# Fitting an antibody to 5-carboxymethyl-2-hydroxymuconate isomerase

A helical leucine stands out among mostly polar neighbours at this site on 5-carboxymethyl-2-hydroxymuconate isomerase from Gammaproteobacteria, the target of our antibody Fv. All structures and outcomes here are computed predictions, untested by experiment.

Target sequence: MPHCILEYSAGVARQISKLSLLEAVFQGAQDSTLFADDDIKTRAICFDDYSCGANLQSVEGHEFVHVEIKILAGRNLEQRTTLSQQVLNRLSLLAISNLSMTVQITEIERQSYAKTIG

Starting design: VH: QVQLQESGPGLVKPSETLSVTCTVSGGSSSNIITELGWIRQPPGKGLEWIGSIINGRKTLYNPSLKSRVTISVDTSKNQFSLKLSSVTAADTAVYYCARADYLTPRSSGGGGVKPFDHWGQGTLVTVSS VL: DIQMTQSPSTLSASVGDSVTITCRASQSIINYLAWYQQKPGKAPKLLIYKASTLQSGVPSRFSGSGSGTEFTLTISSLQPDDFATYYCQQHFNFLYTFGQGTKLEIK

The two are predicted to dock like this:
């Protein structure tokens, strides 16, 4: 665990591959040093219908990338801030223009979390 | 061999636009992402990062200057430029261009942002009537 | 913004001395702290990054330590060439911020 969910506007795909985005997210989570590599799970969803800012249906070119990172509760603010900043740093290295980039940390309740031991 | 050379106007009048250009030579590869930055230093004072351009496309600006700053590239001349609008005497400084390179392999460098390890010699721009 | 505070502002020392310069960050930057040397009329020169990693070509008498919010630069066995101004800089995020500098003067 973490579960890293990348949400992006369709216009981003014209500038960079989804695999490059997922790799940046993985590398950012790895850079936080909070997780074993095999625990990091990334996935992406593209939004064909979207708006960014005040120009809802006008000239295209304002795109977004948002990453929600779900972690089990128990990490302190410094650890959560490190995680979000390291992912944002890796995304910032991507050569994408007119892009809003945000990263959110969401804590998951430990007591209700279930997993299989393999 | 990476080399950076600034050129600038020397003198700019208040309220006008300050413009400096950096010529970048050497050091290009498909396996690196290049950050090119502008840093200034008022005479006798410390260093202030103004902004960067990553891989010739992504601009990042110091929030305190963002409303007045534009960074652009001219790839045909291997140049990137800084424009700073509505200048005052407080914008008198030596303007440096600088570079940091990022390797693109999955596990390269252990994360984080890189400090600038290549600098131009700087160019003084004075804002004066 | 991550504020960087250096101390002391000025330091006097003799050739052969060892000196320590301190840098404090307003929030944790883990180990993403760089040190630069600057001589009059010259650009800054990177000495150390990630708190303790020596840049290629920098003499081993320069060393860095620290993590979190507190960092030090130590210069052992000062040489005449080491009298300069030193800056710390966080590289935890792209909003690079510098300390105000420490001038190392000959006594």
């Amino acid at each position: 665990m973490p579960h890293c969910i990348l949400e992006y506007s369709a216009g981003v795909a014209r500038q960079i591959s989804k695999l490059s985005l997922l790799e940046a997210v993985f590398q950012g989570a790895q850079d936080s040093t909070l997780f074993a590599d095999d625990d990091i799970k990334t996935r992406a969803i593209c939004f064909d219908d979207y708006s960014c800012g005040a120009n809802l249906q006008s000239v295209e070119g304002h795109e977004f990338v948002h990453v929600e990172i779900k972690i089990l509760a128990g990490r302190n603010l410094e650890q959560r801030t490190t995680l979000s900043q390291q992912v944002l740093n890796r995304l910032s290295l991507l050569a994408i223009s007119n892009l809003s980039m945000t990263v959110q940390i969401t804590e998951i309740e430990r007591q209700s979390y279930a997993k299989t031991i393999g | 061999q990476v080399q950076l050379q600034e050129s600038g106007p020397g003198l700019v009048k208040p309220s006008e636009t300050l413009s400096v250009t950096c010529t970048v030579s050497g050091g290009s590869s498909s396996n690196i992402i290049t950050e090119l930055g502008w840093i200034r230093q008022p005479p006798g004072k410390g260093l202030e990062w103004i902004g960067s351009i990553i891989n010739g496309r992504k601009t990042l600006y110091n929030p305190s200057l963002k409303s007045r700053v534009t960074i652009s590239v001219d790839t045909s001349k291997n140049q990137f430029s800084l424009k700073l609008s509505s200048v005052t005497a407080a914008d008198t400084a030596v303007y440096y261009c600088a570079r940091a390179d990022y390797l693109t392999p999955r596990s390269s460098g252990g994360g984080g942002v890189k400090p600038f390890d290549h600098w131009g010699q700087g160019t003084l721009v004075t804002v004066s009537s | 913004d991550i504020q960087m505070t250096q101390s002391p502002s000025t330091l006097s020392a003799s050739v052969g001395d060892s000196v320590t310069i301190t840098c404090r960050a307003s929030q944790s930057i883990i180990n993403y702290l760089a040190w630069y040397q600057q001589k009059p009329g010259k650009a800054p020169k990177l000495l150390i990054y990630k708190a303790s990693t020596l840049q290629s070509g920098v003499p081993s008498r320069f060393s860095g330590s620290g993590s979190g919010t507190e960092f030090t630069l130590t210069i052992s066995s000062l040489q005449p060439d080491d009298f300069a101004t030193y800056y710390c800089q966080q590289h935890f995020n792209f909003l690079y911020t510098f300390g105000q500098g420490t001038k190392l003067e000959i006594k």

HC and LC mark the antibody's heavy and light chains, each numbered sequentially. At the start, HC I33, HC I54, HC Y102 and LC F94 surround that leucine, target L93. HC R57 rests against target A95, and HC V113 against target N89. LC S28, LC Y32 and the backbone of LC F92 hydrogen-bond to target E78, Q86 and N89, respectively.

## 1. Both CDR3 loops

What do HC T104→G and LC N93→E do together? Predicted binding is essentially unchanged, so the starting design stays. HC T104 only grazes target Q27, leaving glycine little to lose, while either residue at LC 93 lies against target Q85.

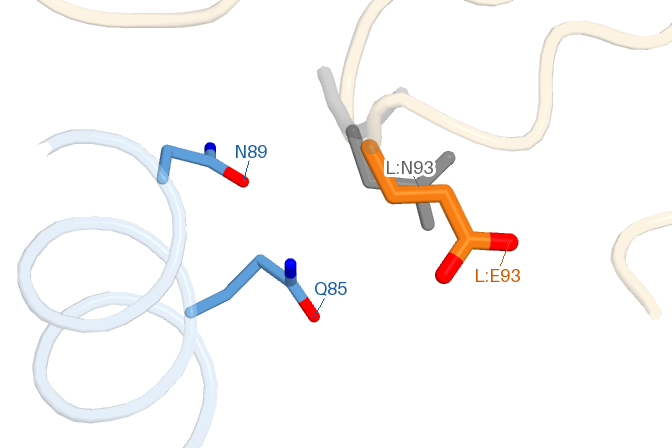
LC N93→E near target Q85 and N89, with the old side chain gray, the new one orange and target residues blue. In every panel, a dashed line is a polar contact in that particular model; a bond that most other predictions lack is treated as absent in the text.

## 2. A lysine in CDR-H2

How does HC K58→L fare? Predicted affinity increases, making this the best design so far. Lysine merely brushes target S92, L94, I96, L99 and M101, whereas leucine settles against target S92 and A95. HC I54 also gains contact with target A95, and HC R57 hydrogen-bonds to that alanine's backbone. This largely nonpolar patch probably suits leucine better than a charged side chain.

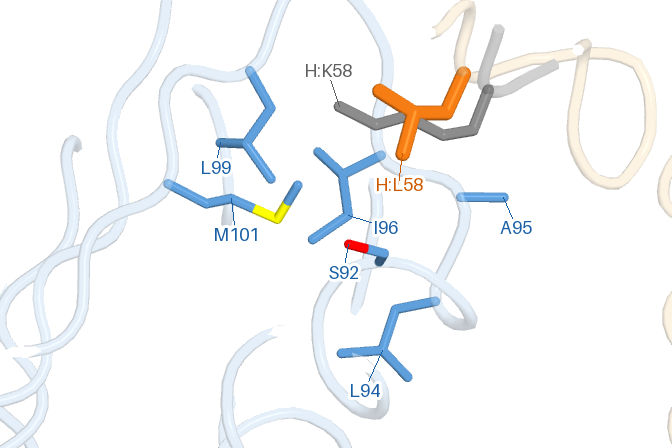
HC K58→L beside target S92, L94, A95, I96, L99 and M101.

## 3. A leucine in CDR-H1

What about HC L36→W? The candidate ranks lower. Neither residue keeps contact with the target, yet HC G112 loses its backbone hydrogen bond to target Q86, and LC I30 leaves target E78. The bulky ring may act indirectly, by shifting the antibody's loops.

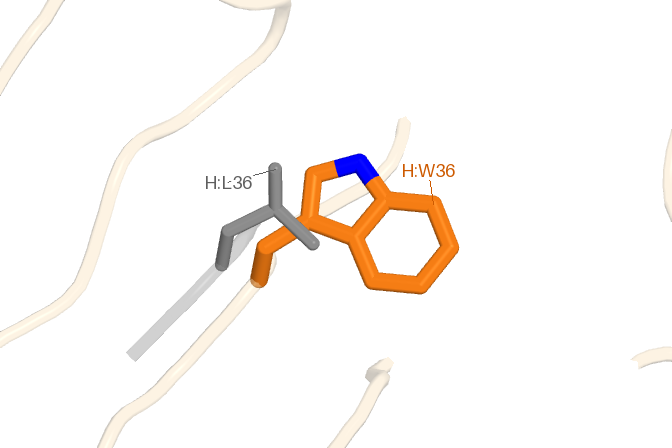
HC L36→W, with no target residue close enough to draw.

## 4. Along CDR-H3

What follows from HC R106→E, G110→L, G112→D and V113→L? Predicted binding is sharply reduced, and no reliable complex emerges. Beforehand, HC G110 skims target D31 and R90, HC G112 bonds to target Q86, and HC V113 meets target N89. Replacing glycines may crowd or stiffen the loop, but no single replacement can be blamed.

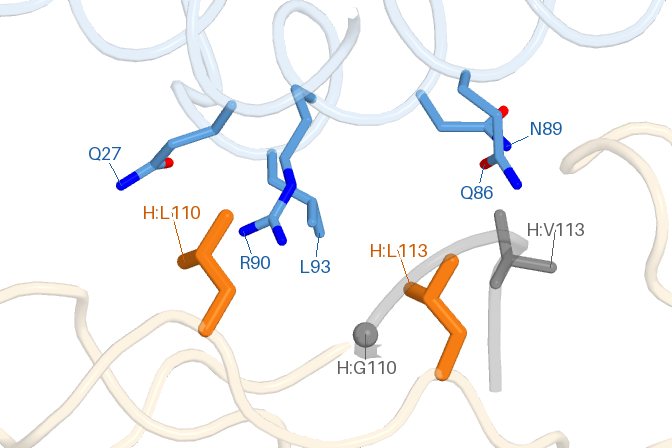
HC V113→L and G110→L overlaid on the earlier pose, near target Q27, Q86, N89, R90 and L93.

## 5. A tyrosine and a glycine

Where do HC Y102→I and G112→Q leave the design? It ranks far lower, without a dependable placement on the target. The pair removes an aromatic ring from target L93 and adds a side chain where the backbone approaches target Q86. Either could be responsible.

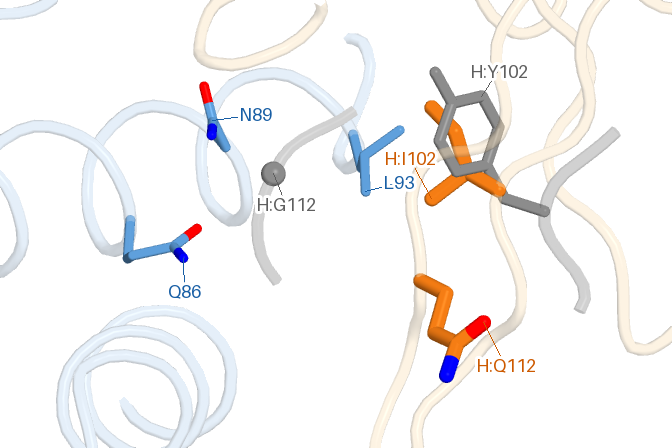
HC G112→Q and Y102→I overlaid on the earlier pose, near target Q86, N89 and L93.

## 6. Chemical relatives

How do HC L58→V, R106→K and S107→A perform with LC Y32→F? Predicted affinity decreases. LC F32 still touches target Q86 but lacks the hydroxyl for tyrosine's hydrogen bond. HC V58 keeps target A95 and trades S92 for I96, while the two CDR-H3 replacements make only glancing contacts. The missing bond is a plausible cause, though not an isolated one.

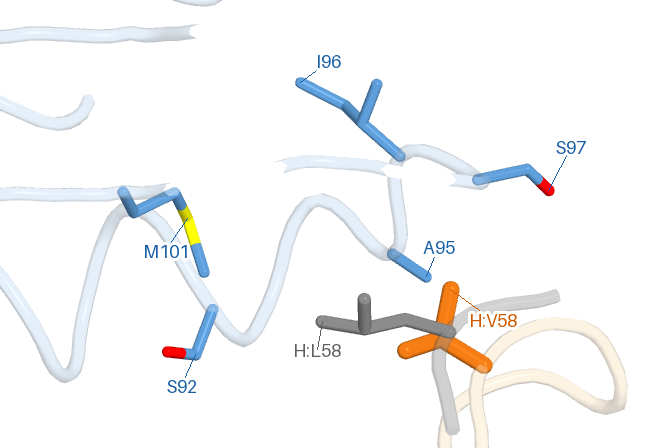
HC L58→V beside target S92, A95 and I96.

## 7. A glutamate in CDR-H1

What does HC E35→I do? Predicted binding is greatly reduced, with no trustworthy docking. The glutamate has no lasting target contact, so the contacts do not explain this result.

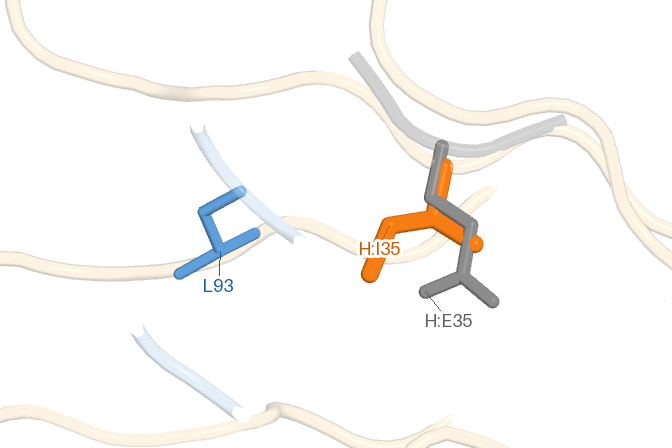
HC E35→I overlaid on the earlier pose, with target L93.

## 8. A glycine and a serine

What happens with HC G111→H and LC S28→Q? This candidate ranks lower. Glutamine stays against target E78 but loses serine's hydrogen bond. Histidine grazes target R90, whereas glycine skims target D31 and Q86. HC I33, HC G112 and LC I30 also lose their respective contacts with target L93, Q86 and E78, suggesting a wider disturbance.

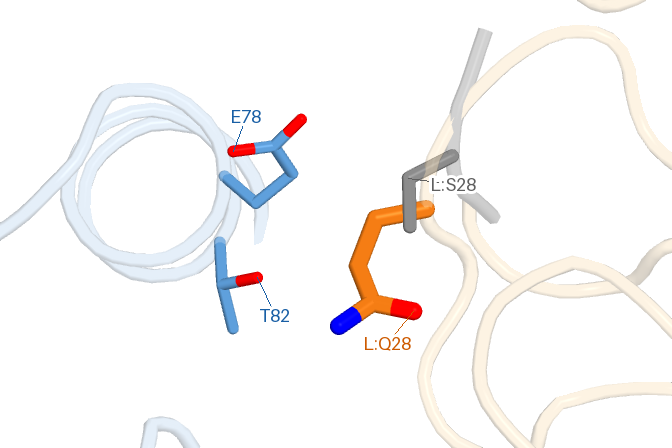
LC S28→Q near target E78 and T82.

## 9. Facing the helix

How does HC G112→N combine with LC Y32→I, F92→L and N93→Q? Predicted affinity decreases steeply, and the antibody's position becomes uncertain. The original residues cover target T81 and Q85 and hydrogen-bond to target Q86 and N89. Losing two aromatic rings and a glycine together may spoil that fit.

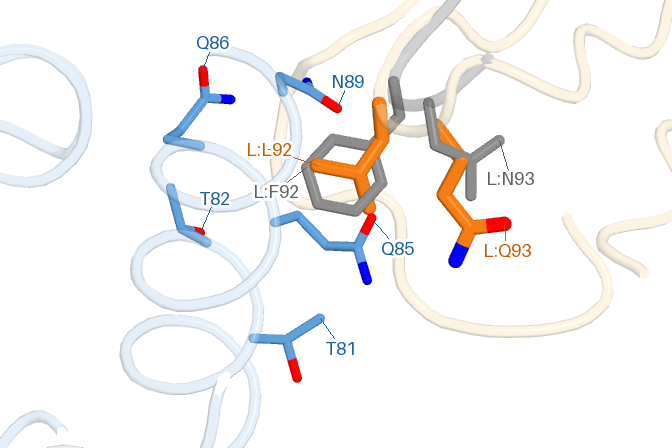
LC F92→L and N93→Q near target T81, T82, Q85, Q86 and N89.

## 10. A phenylalanine in CDR-L3

What is the effect of LC F94→I? The design ranks far lower and finds no convincing pose. Phenylalanine spans target N89, S92 and L93. Isoleucine is also hydrophobic, so the ring's reach and flat shape probably matter here.

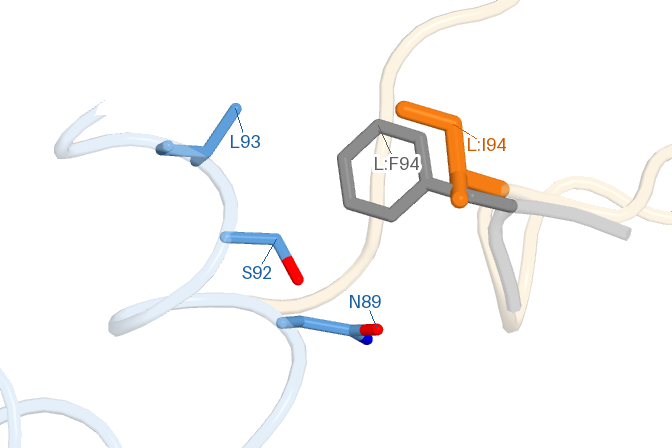
LC F94→I beside target N89, S92 and L93.

## 11. Two hydroxyl side chains

What comes of HC T104→S with LC I30→T? Predicted binding is improved, and both replacements carry forward. LC T30 keeps isoleucine's contact with target T82 but not E78, and neither residue at HC 104 steadily touches the target. HC G112 even loses its hydrogen bond to target Q86, so that bond appears dispensable. Threonine may suit these polar surroundings, but the contacts do not account for the gain.

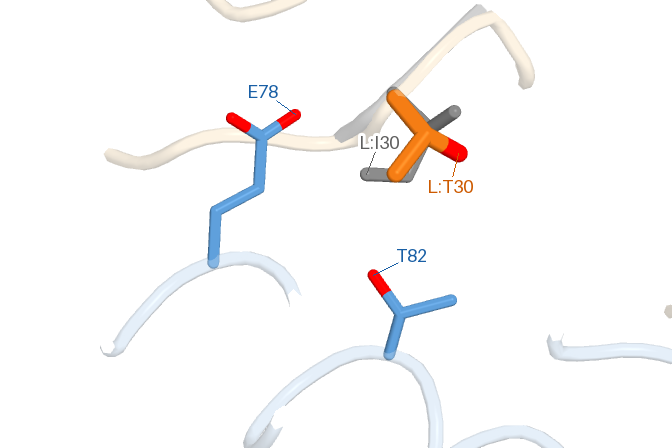
LC I30→T near target E78 and T82.

## 12. Across three loops

How do HC E35→I, S108→P and V113→I fare alongside LC N31→K? Predicted affinity increases, and all four join the best design so far. Only HC 113 touches the target, and its contact with target N89 becomes fainter.

The pose shifts, however. HC Y102 gains target R90, and HC P105 meets target Q30 and D31, while HC I54 and R57 release target A95. The new CDR-H3 contacts may explain the gain, though no one replacement earns the credit. HC E35→I, so costly alone, evidently depends on its context.

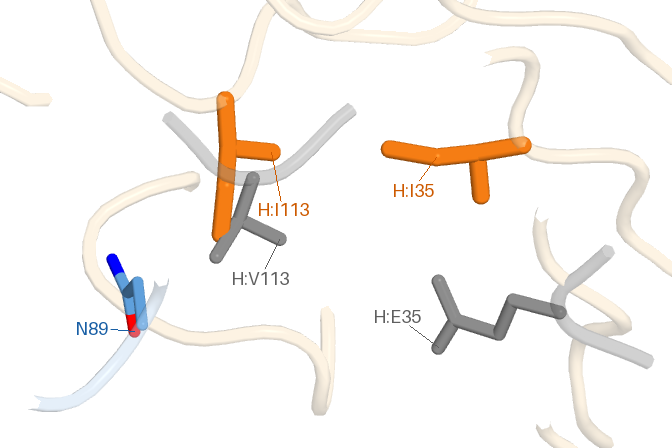
HC V113→I and E35→I, with target N89.

## 13. Two aromatic rings

What do HC L58→F and LC I30's successor, T30→W, bring? Predicted binding is reduced. HC F58 adds target S92 to its contact with A95. LC W30 lies against target E78 and T82 but gives up threonine's contact with T81 and hydrogen bond to T82, both present in the shifted pose.

Hydrogen bonds from HC G111 to target D31 and LC S67 to target E78 also vanish. HC L103 gains a backbone bond to target R90, and HC P105 trades target D31 for Q27 and R90, apparently without making up the loss.

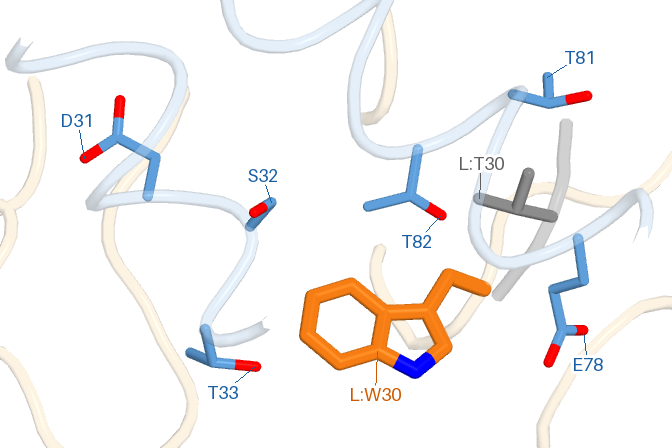
LC T30→W near target D31, E78, T81 and T82.

## 14. CDR-H3 and the light-chain loops

Where do HC P105→A and G112→K lead when joined by LC Y32→H and F92→L? The candidate ranks far lower, with no reliable arrangement of the complex. It alters the proline against target Q30 and D31, the glycine and tyrosine beside target Q86, and the ring over target T81 and Q85. Their effects cannot be separated.

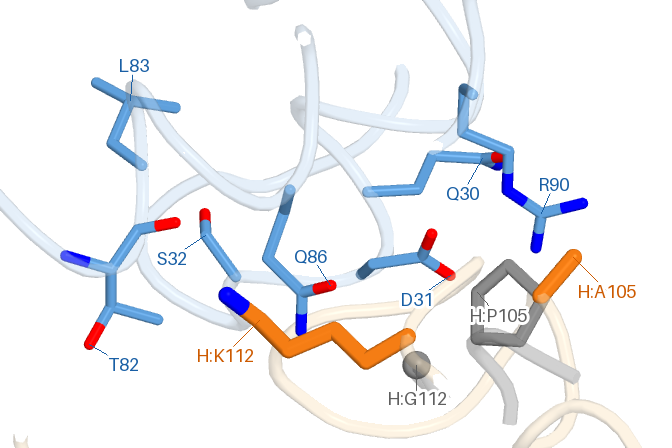
HC P105→A and G112→K overlaid on the earlier pose, near target Q30, D31, Q86 and R90.

## 15. A leucine and a tyrosine

What results from HC L58→I with Y102→Q? Predicted affinity decreases greatly. HC I58 only brushes target A95 and I96, where leucine sits against A95. HC Q102 scarcely reaches target R90 and L93, both of which tyrosine covers, and HC G111 loses its backbone bond to target Q86. Looser packing at both positions is a likely cause.

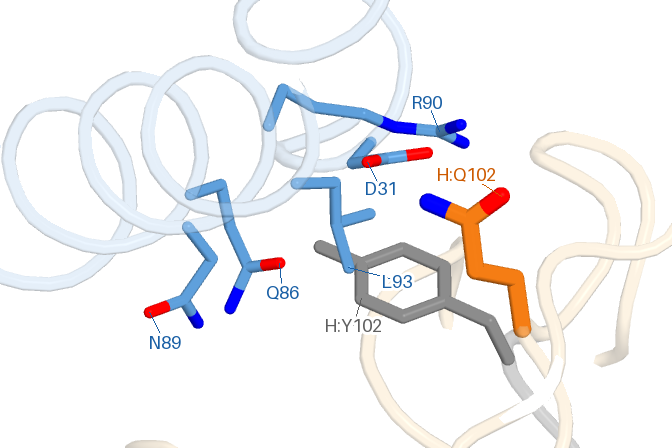
HC Y102→Q near target D31, Q86, N89, R90 and L93.

## What this target wants

Candidate 12 is the best overall and ranks far higher than the start. It carries HC E35→I, K58→L, T104→S, S108→P and V113→I, plus LC I30→T and N31→K.

Final design: VH: QVQLQESGPGLVKPSETLSVTCTVSGGSSSNIITILGWIRQPPGKGLEWIGSIINGRLTLYNPSLKSRVTISVDTSKNQFSLKLSSVTAADTAVYYCARADYLSPRSPGGGGIKPFDHWGQGTLVTVSS VL: DIQMTQSPSTLSASVGDSVTITCRASQSITKYLAWYQQKPGKAPKLLIYKASTLQSGVPSRFSGSGSGTEFTLTISSLQPDDFATYYCQQHFNFLYTFGQGTKLEIK

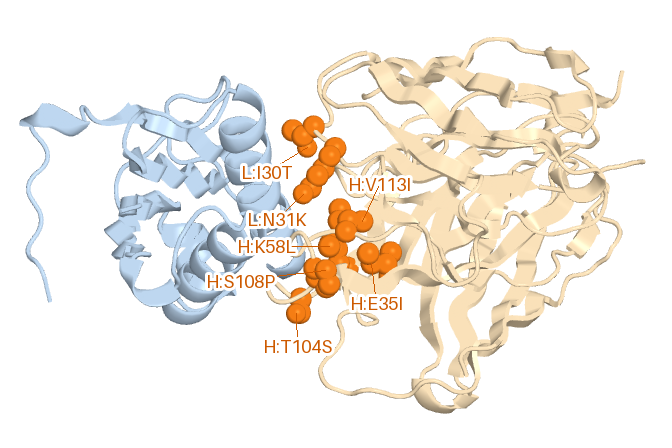
The final complex, with the target pale blue, the antibody pale orange and side chains that differ from the start as orange spheres.

The predictions favor a hydrophobic cover for target L93, built from HC I33 and the aromatic rings of HC Y102 and LC F94, with a leucine at HC 58 against target A95. They also favor a ring at LC 92, lying over target T81 and Q85 while its backbone bonds to target N89.

Along the polar stretch of the helix, the preferred side chains bear hydroxyls: LC T30 bonds to target T82, LC Y32 to target Q86, and framework LC S67 to target E78. In CDR-H3, HC P105 rests on target Q30 and D31, and the backbone of HC G111 bonds to target D31 and Q86.

The clearest thing to avoid is trading the ring of LC F94 for a branched side chain. The predictions also discourage replacing the glycines at HC 110 to 112, removing the other interface aromatics, or placing bulky rings at HC 58 and LC 30, although that evidence comes only from combined replacements.